A tyrosine flanked by two glycines marks this site on a GNAT family N-acetyltransferase from Flavobacterium. Its loop offers bare backbone for hydrogen bonding, while nearby helices and strands supply hydrophobic side chains. Every structure and binding effect described here is computed, not measured.

Target: MNMNKIDLVTIVPFSQEYKTAIKTLNEEWLQLHFKIEAEDERVLSDPKKHIIDQGGHIYYAFLENQIVGTVSLIKVNDNAYELSKMAVSSKYQGYGIGKKLLEHVIKEAQAIKIDKLLLYSNRKLKSALHLYYQHGFIEVPLGATNYERADIKMERNMK

Starting binder: DLVEEIREEQVEELLKYIKENGSDDKGIKKAGKQVKKEFKKKYKNAPEEVKELAEEILEDIVDEFLIFGSMQN

Backbone model:
Amino acid sequence: MNMNKIDLVTIVPFSQEYKTAIKTLNEEWLQLHFKIEAEDERVLSDPKKHIIDQGGHIYYAFLENQIVGTVSLIKVNDNAYELSKMAVSSKYQGYGIGKKLLEHVIKEAQAIKIDKLLLYSNRKLKSALHLYYQHGFIEVPLGATNYERADIKMERNMK
Amino acid sequence: DLVEEIREEQVEELLKYIKENGSDDKGIKKAGKQVKKEFKKKYKNAPEEVKELAEEILEDIVDEFLIFGSMQN
Repeated sequence: MNMNKIDLVTIVPFSQEYKTAIKTLNEEWLQLHFKIEAEDERVLSDPKKHIIDQGGHIYYAFLENQIVGTVSLIKVNDNAYELSKMAVSSKYQGYGIGKKLLEHVIKEAQAIKIDKLLLYSNRKLKSALHLYYQHGFIEVPLGATNYERADIKMERNMK
Repeated sequence: DLVEEIREEQVEELLKYIKENGSDDKGIKKAGKQVKKEFKKKYKNAPEEVKELAEEILEDIVDEFLIFGSMQN
């Protein structure tokens, strides 16, 4: 069978049935790359309260009847959202799931008429920063941040 | 199928080395070289197309870890 598995990946919005998946996936990623910070624990312990009920959005990537990745839009204000909580199961790297999630969330931000999409990252993550630049993000002043791991802030004009 | 079996094994080995080396770009690239060395040994007697397939799959996985395994916040 020479099936391309990325064509089998579907992306769906949040539902209560899958409320713990965002926590599981993000904690797997954080334990591999960084450490779990207090803000992570706050948001991931109740993603409906801290993301959905605040006007944000959570998307899940499905493959083989399981959630293999996620990304969120967290509302900052009426005109700006933060791209955050992106994680792909380590087991499913190599299928292009991360790229599909990034492209999906940018398309969704355009569809809901977000003026500005922002994110926080770390300068040691050169490959990720290059991809953000390729997708129209530019560096802006960092300002205050809720995460010790964040040392760069980027924004994309969605208009 | 063979592509999926190679990919799954390479991901498992890559994660092992990332835990040992660190998850920044340097650590991921070093892990990639370690896995490449292991798979060259495993497939030393395999047909040339299998050897090439294993290297191509690993390059894709490493690139995805460098880009999307680090896309957080």

The binder is a 73-residue helical miniprotein. Its first and third helices meet the target loop around Tyr95, the loop after its first helix lies by target His33, and its tail reaches the strands bearing target Ser84 and Tyr120. All mutations are in the binder, and each mutant is made from and compared with the current lead, initially the starting design.

The first mutant is Asp24Tyr + Asp60Asn. Loop residue Asp24 only grazes target Lys124, and Asp60, in the third helix, has no lasting contact. The modelled interface improves, making this the current lead. Tyr24 lies against target Phe34, Lys124 and Leu125, while Asn60 stays free. Covering that largely nonpolar patch with a ring is the likely benefit, though the mutations are not separated.

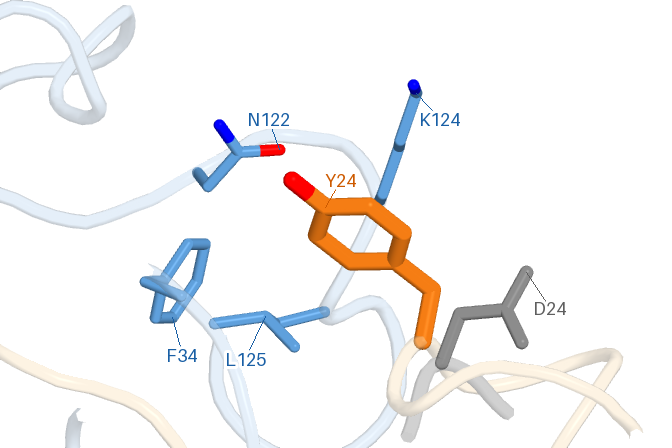
Asp24Tyr near target Phe34, Lys124 and Leu125, with the old side chain gray, the new one orange and target residues blue. In every panel, a dashed line is a polar contact in that particular model; the text counts only contacts that most of the models share.

Glu8Leu + Val11Ile + Glu64Asp + Phe65Met alters the first and third helices. Glu8 is free, Val11 brushes target Ser90 and Gln93, Glu64 hydrogen-bonds to the backbone of target Gly94, Tyr95 and Gly96, and Phe65 contacts target Leu32 and Gln93. The mutant is predicted to bind better, and all four mutations are carried forward. Asp64 keeps the backbone bonds, Ile11 rests on target Lys91 and Gln93, Leu8 skims Lys91, and Met65 retains Gln93. Binder Asn60 also reaches target Gly94. A snugger fit around this loop may explain the gain.

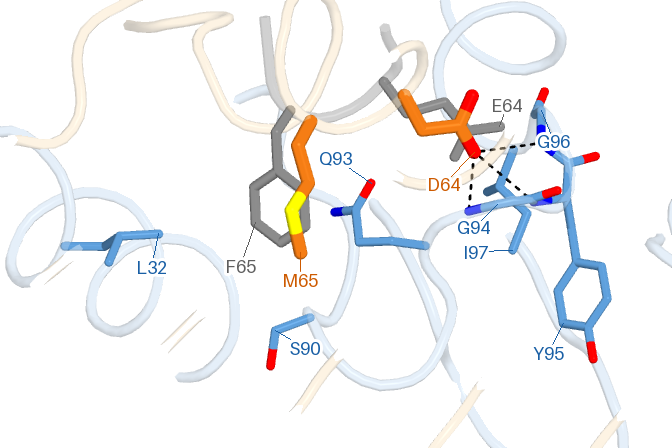
Glu64Asp and Phe65Met beside target Leu32 and Gln93 to Gly96.

Ile67Phe changes a third-helix residue that leans on target Leu131. It is predicted to be advantageous and joins the current lead. Phe67 has the same partner, so the broader ring presumably covers this hydrophobic helix face more fully.

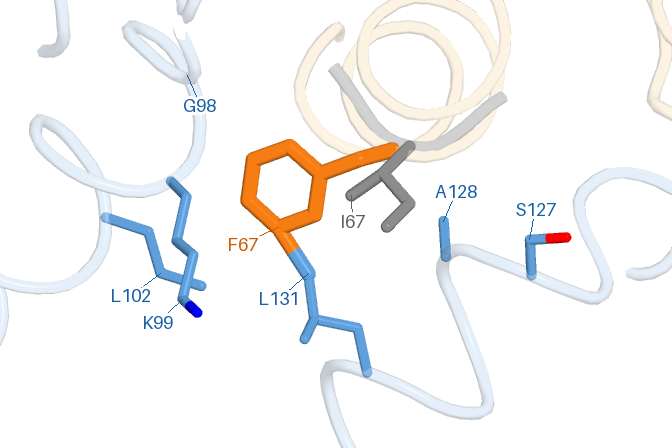
Ile67Phe near target Leu102, Ala128 and Leu131.

Next comes Ser23Arg + Asp64Ser + Phe68Tyr + Asn73Ser. Ser23 hydrogen-bonds with target His33, Asp64 holds the glycine-rich loop, Phe68 grazes target Met86, and Asn73 bonds to the backbone of target Tyr120. The modelled interface deteriorates. Tyr68 gains contacts around target Leu102 and Leu131, but Arg23, Ser64 and Ser73 all forfeit their predecessors' hydrogen bonds. Losing the carboxylate at 64 is one plausible cause.

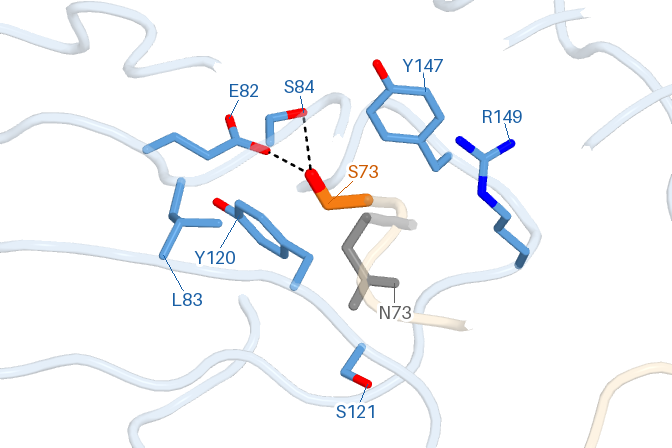
Asn73Ser near target Glu82, Ser84 and Tyr120.

Arg7Glu reverses a charge in the first helix, where Arg7 lies along target Tyr95 and hydrogen-bonds to it and to the backbone of target Lys91 and Gln93. This is predicted to be severely damaging, and no reliable binding arrangement emerges. Glutamate is shorter and cannot donate hydrogen bonds to backbone carbonyls, so an anchor has probably been removed.

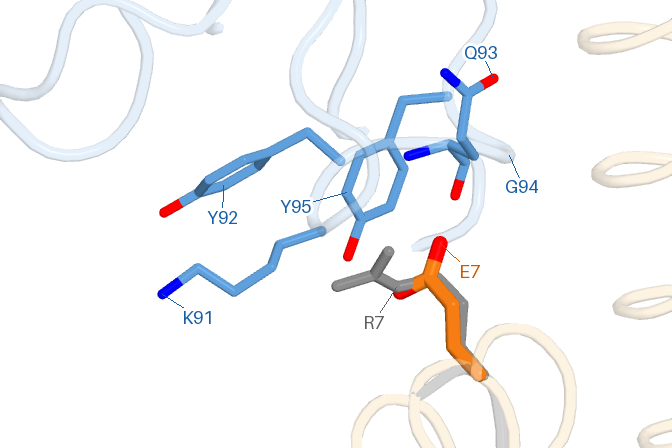
Arg7Glu, superimposed on the earlier design's pose, near target Lys91, Gln93 and Tyr95.

In Tyr24Phe + Ile57Lys + Met65Gln + Phe67Leu, Tyr24 starts on the target's Phe34 patch, Met65 on target Gln93 and Phe67 on target Leu131, with Ile57 outside the interface. The mutant is far inferior by the score. Its placement is too uncertain to read contacts from, so no single mutation can be blamed.

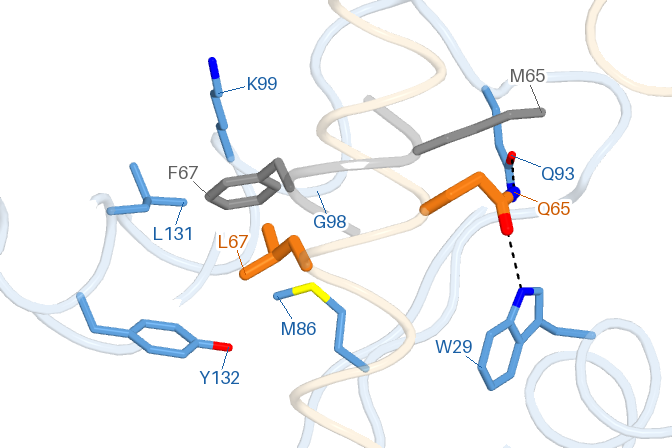
Phe67Leu and Met65Gln near target Trp29, Gln93 and Leu131.

Ile11Asn + Asn73Gln replaces the isoleucine on target Lys91 and Gln93 and lengthens the terminal residue at target Tyr120. Predicted binding is worse. Asn11 bonds to the backbone of target Ser90 and Gln93, and the backbone of Gln73 bonds to target Ser84 and Lys85. These polar contacts may not repay the cost of shedding water and giving up isoleucine's packing.

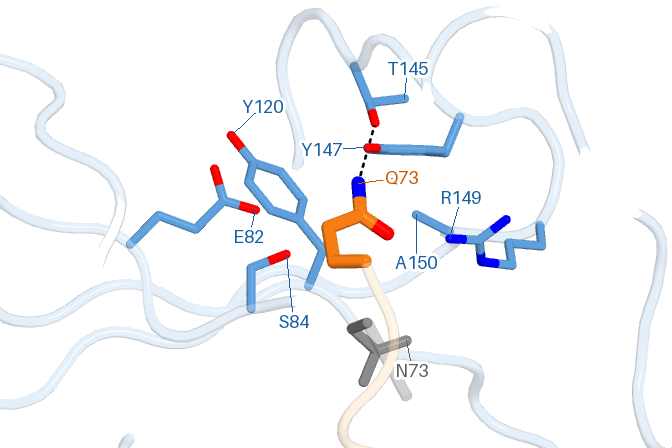
Asn73Gln near target Ser84, Tyr120 and Tyr147.

Ile11Leu + Phe67Ile + Ser70Leu + Asn73Leu puts aliphatic side chains at positions touching target Lys91 and Gln93, Leu131, Leu125 and Tyr120, respectively. The combination is predicted to destabilize the complex. Those partners all remain, and Leu73 adds others, including target Arg149, while losing the Tyr120 hydrogen bond. Undoing the favorable Ile67Phe probably contributes.

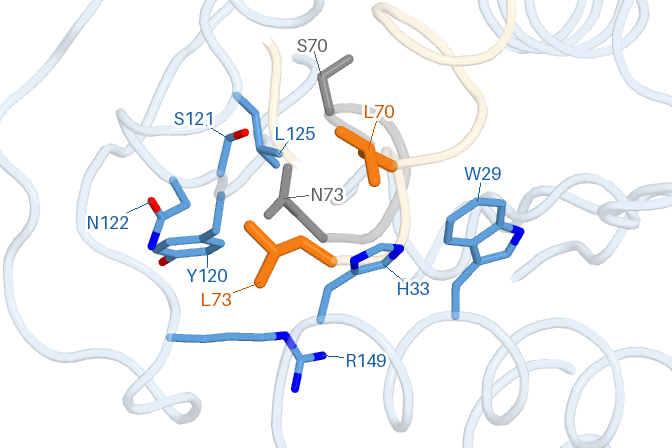
Asn73Leu and Ser70Leu near target Tyr120, Leu125 and Arg149.

Phe68Val shrinks a third-helix residue that makes only glancing contact with target Met86. The result is inferior by the score. Val68 meets target Trp29 and Val88, so the contacts do not explain the decline, although valine is small and a poor helix former.

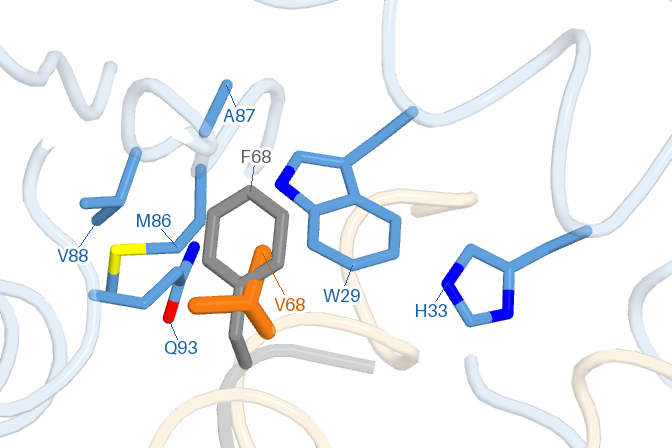
Phe68Val near target Trp29, Met86 and Val88.

Ile11Gln + Tyr24Ser + Asn60Ser + Asp64Leu alters the residue on the target's Phe34 patch, Tyr24, along with three that contact the target between Lys91 and Gly96. The modelled interface deteriorates sharply, leaving no trustworthy pose. Leucine cannot make aspartate's hydrogen bonds and serine cannot cover what tyrosine does, and either might be responsible.

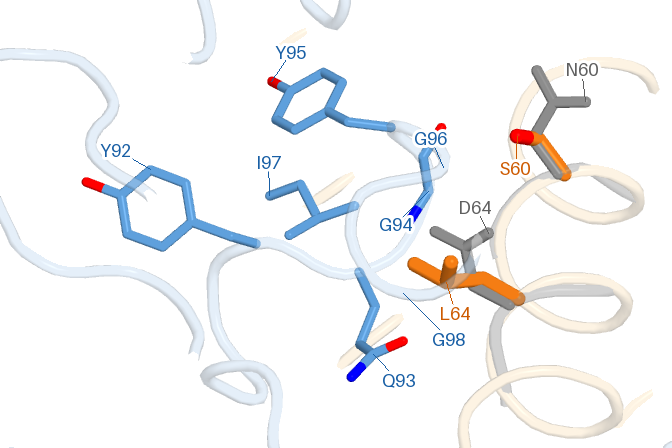
Asp64Leu and Asn60Ser, superimposed on the earlier design's pose, near target Gly94, Tyr95 and Gly96.

Phe68Leu + Asn73Met revisits the light contact with target Met86 and the hydrogen bond to target Tyr120. The pair is predicted to be tolerated, with no clear gain, so the current lead stands. Leu68 contacts target Met86 and Val88, while Met73 trades its bond for a broad spread across target Phe34, Tyr120 and Arg149. Flexible hydrophobic side chains seem acceptable here, unless opposing effects cancel.

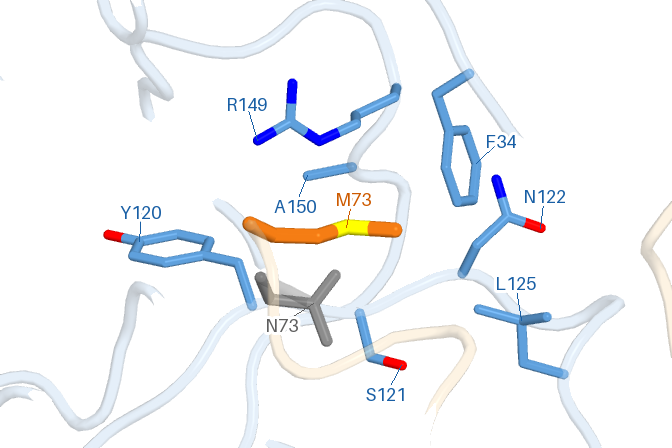
Asn73Met near target Phe34, Tyr120 and Arg149.

With Ile11Trp + Asn73Tyr, aromatics replace the residues at target Lys91 and Gln93 and at target Tyr120. This mutant is predicted to bind much worse. Tyr73 bonds with target Ser84 and Arg149, but Trp11 lies on target Ser90 and Gln93, and binder Met65 loses its own Gln93 contact. The bulky indole may crowd the helices against this loop.

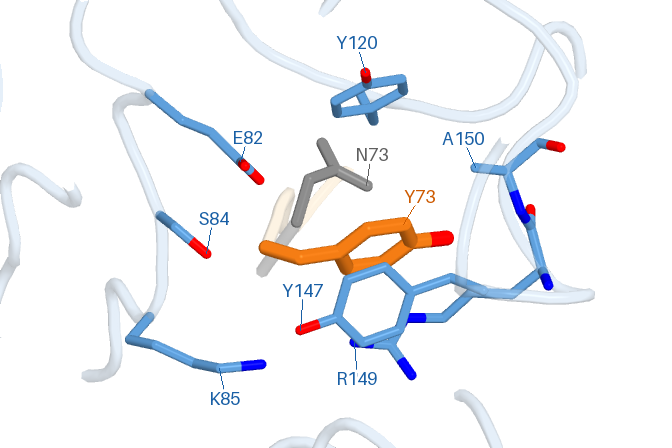
Asn73Tyr near target Ser84, Tyr120 and Arg149.

Tyr24Arg + Phe67Leu exchanges the rings on the target's Phe34 patch and on target Leu131. The predicted effect is strongly destabilizing. Arg24 loses Phe34 and Leu125 and puts its positive charge beside target Lys124, while Leu67 contacts target Gly98 and Leu131. Repulsion and reduced hydrophobic cover could both contribute.

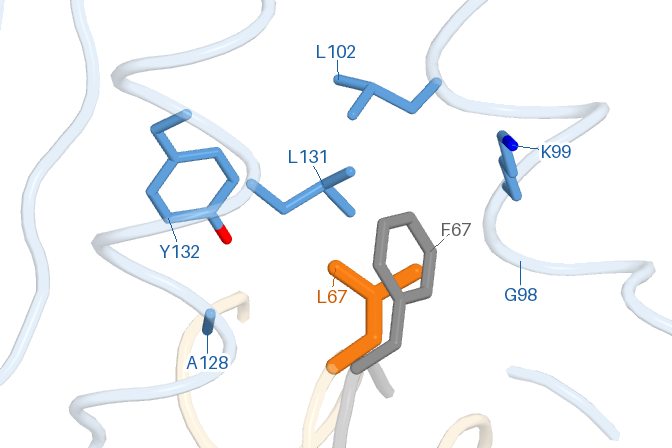
Phe67Leu near target Gly98, Leu102 and Leu131.

Ser23Arg + Ile61Ala changes the serine bonded to target His33 and a third-helix isoleucine resting on target Gln93 and Gly94. Binding is predicted to be worse. Arg23 lies across target His33 and Phe34 without hydrogen bonds, Ala61 scarcely reaches Gly94, and binder Ile11 loses target Lys91. Thinner packing around the glycine-rich loop is a reasonable suspect, as is arginine's bulk.

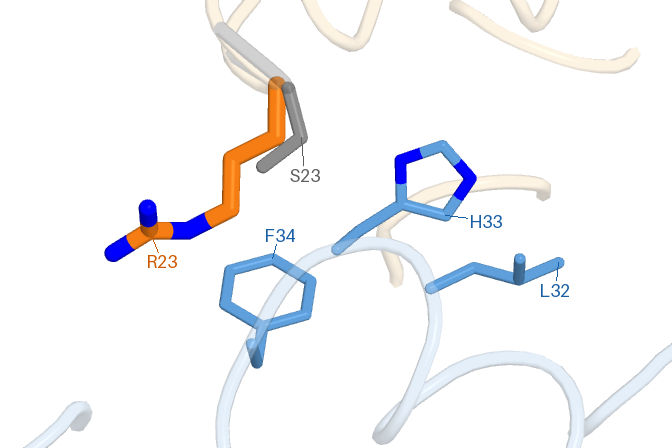
Ser23Arg near target Leu32, His33 and Phe34.

Gly69Tyr + Ser70Asp sits where the third helix ends, with Gly69 skimming target Trp29 and His33 and Ser70 touching target Leu125. The modelled interface deteriorates. Yet Tyr69 reaches target Phe34 and Arg149, and Asp70 bonds to target Ser121, Asn122 and Tyr132, although binder Ser23 loses one bond to target His33. Burying a charge, or enlarging the glycine, may cost more than the contacts return.

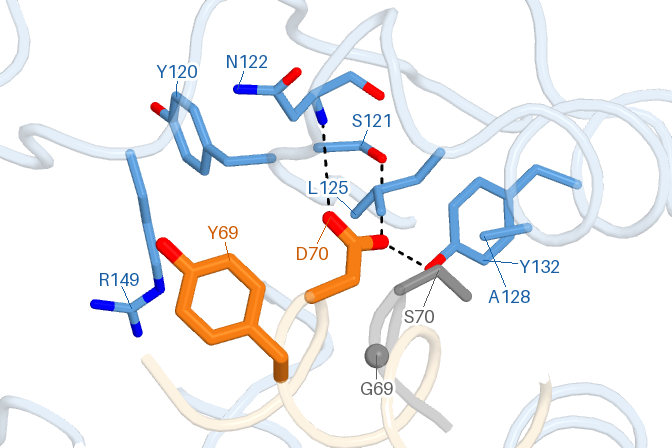
Ser70Asp and Gly69Tyr near target Ser121, Tyr132 and Arg149.

Ser23Ala + Met71Phe replaces the serine at target His33 and a tail methionine that pairs backbones with target Met86 and contacts target Leu102 and Tyr132. The mutant is superior by the score and becomes the current lead. Both new side chains settle on target Phe34, giving up the old contacts, and binder Asp25 gains a backbone bond with target Lys124. A hydrophobic cluster around Phe34 may be the advantage, and the serine's bonds appear dispensable.

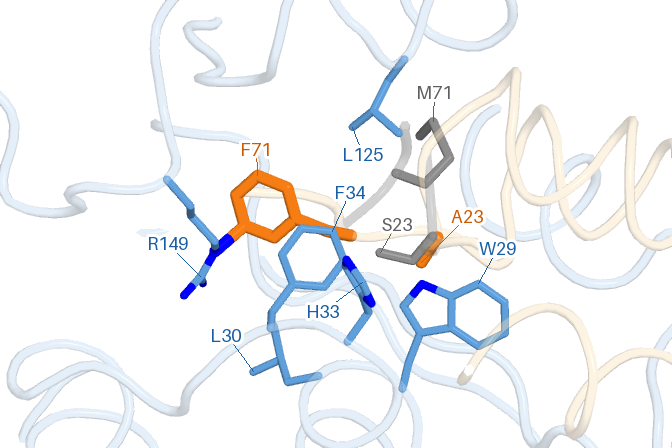
Met71Phe and Ser23Ala, with the old binder superimposed on the new pose, near target Trp29, His33 and Phe34.

Arg7Thr + Met65Tyr + Phe67Ser + Ser70Leu alters the arginine at target Tyr95, the methionine on target Trp29 and Gln93, the ring on target Ser127 and Leu131, and a serine grazing target Trp29 and Leu125. It is predicted to be highly damaging, and the binder cannot be placed with confidence. The earlier single mutations make the losses of Arg7 and Phe67 the likeliest causes.

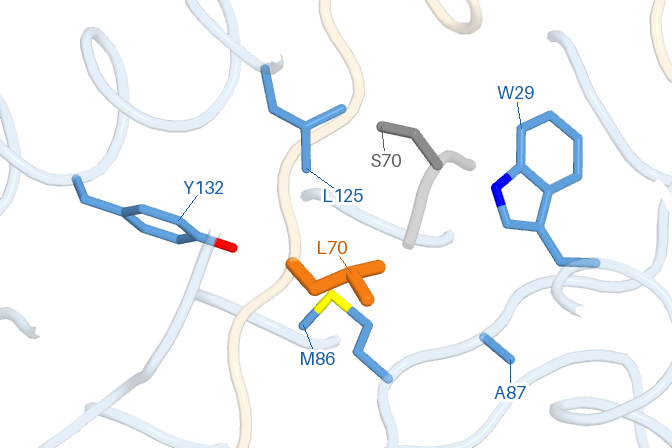
Ser70Leu, superimposed on the earlier design's pose, near target Trp29, Met86 and Leu125.

Asp1Asn + Glu20Lys changes two residues with no persistent target contact. The modelled interface is essentially unchanged, and the current lead is retained. Neither replacement engages the target, which probably explains why the shift in charge matters so little.

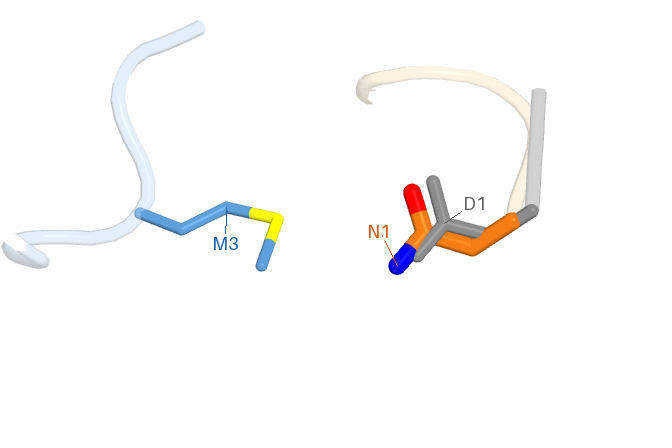
Asp1Asn near target Met3.

The best design overall is the Ser23Ala + Met71Phe mutant, which also carries Glu8Leu, Val11Ile, Asp24Tyr, Asp60Asn, Glu64Asp, Phe65Met and Ile67Phe. It is predicted to bind far better than the starting design, with a confidently modelled interface.

Its sequence: DLVEEIRLEQIEELLKYIKENGAYDKGIKKAGKQVKKEFKKKYKNAPEEVKELAEEILENIVDDMLFFGSFQN

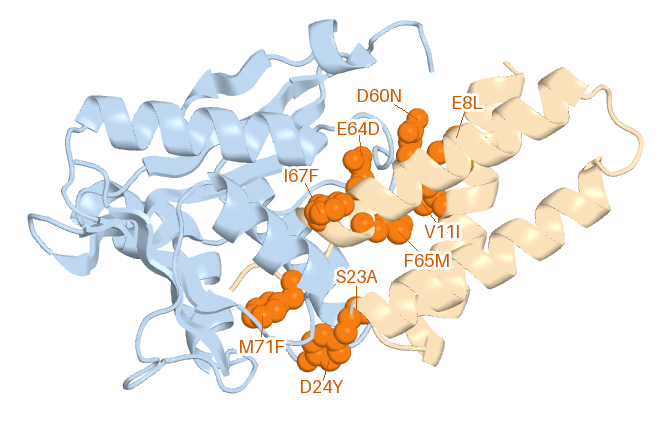
The final complex, with the target pale blue, the binder pale orange and side chains that differ from the start as orange spheres.

The predictions favor a binder that grips the target's glycine-rich loop with complementary polar groups: arginine at binder position 7 for target Lys91, Gln93 and Tyr95, and a carboxylate at 64 for the backbone of target Gly94 to Gly96. Medium hydrophobic residues at 11, 61 and 65 surround these anchors. Phenylalanine at 67 suits target Leu131, and 68 favors phenylalanine, or possibly leucine, over valine. Around target Phe34, the preferred combination is alanine at 23, tyrosine at 24 and phenylalanine at 71, with binder Asp25 bonding to target Lys124, Lys126 and Ser127 alongside.

The predictions disfavor an acid at 7 and smaller side chains at 67. On evidence from combined mutations only, they also argue against removing the carboxylate at 64, arginine at 23 or 24, polar or very large residues at 11, and tyrosine at 69 paired with aspartate at 70. Extra contacts at position 73 never accompany a predicted gain, so covering the target's hydrophobic patches while preserving the loop anchors looks more promising than simply adding contacts.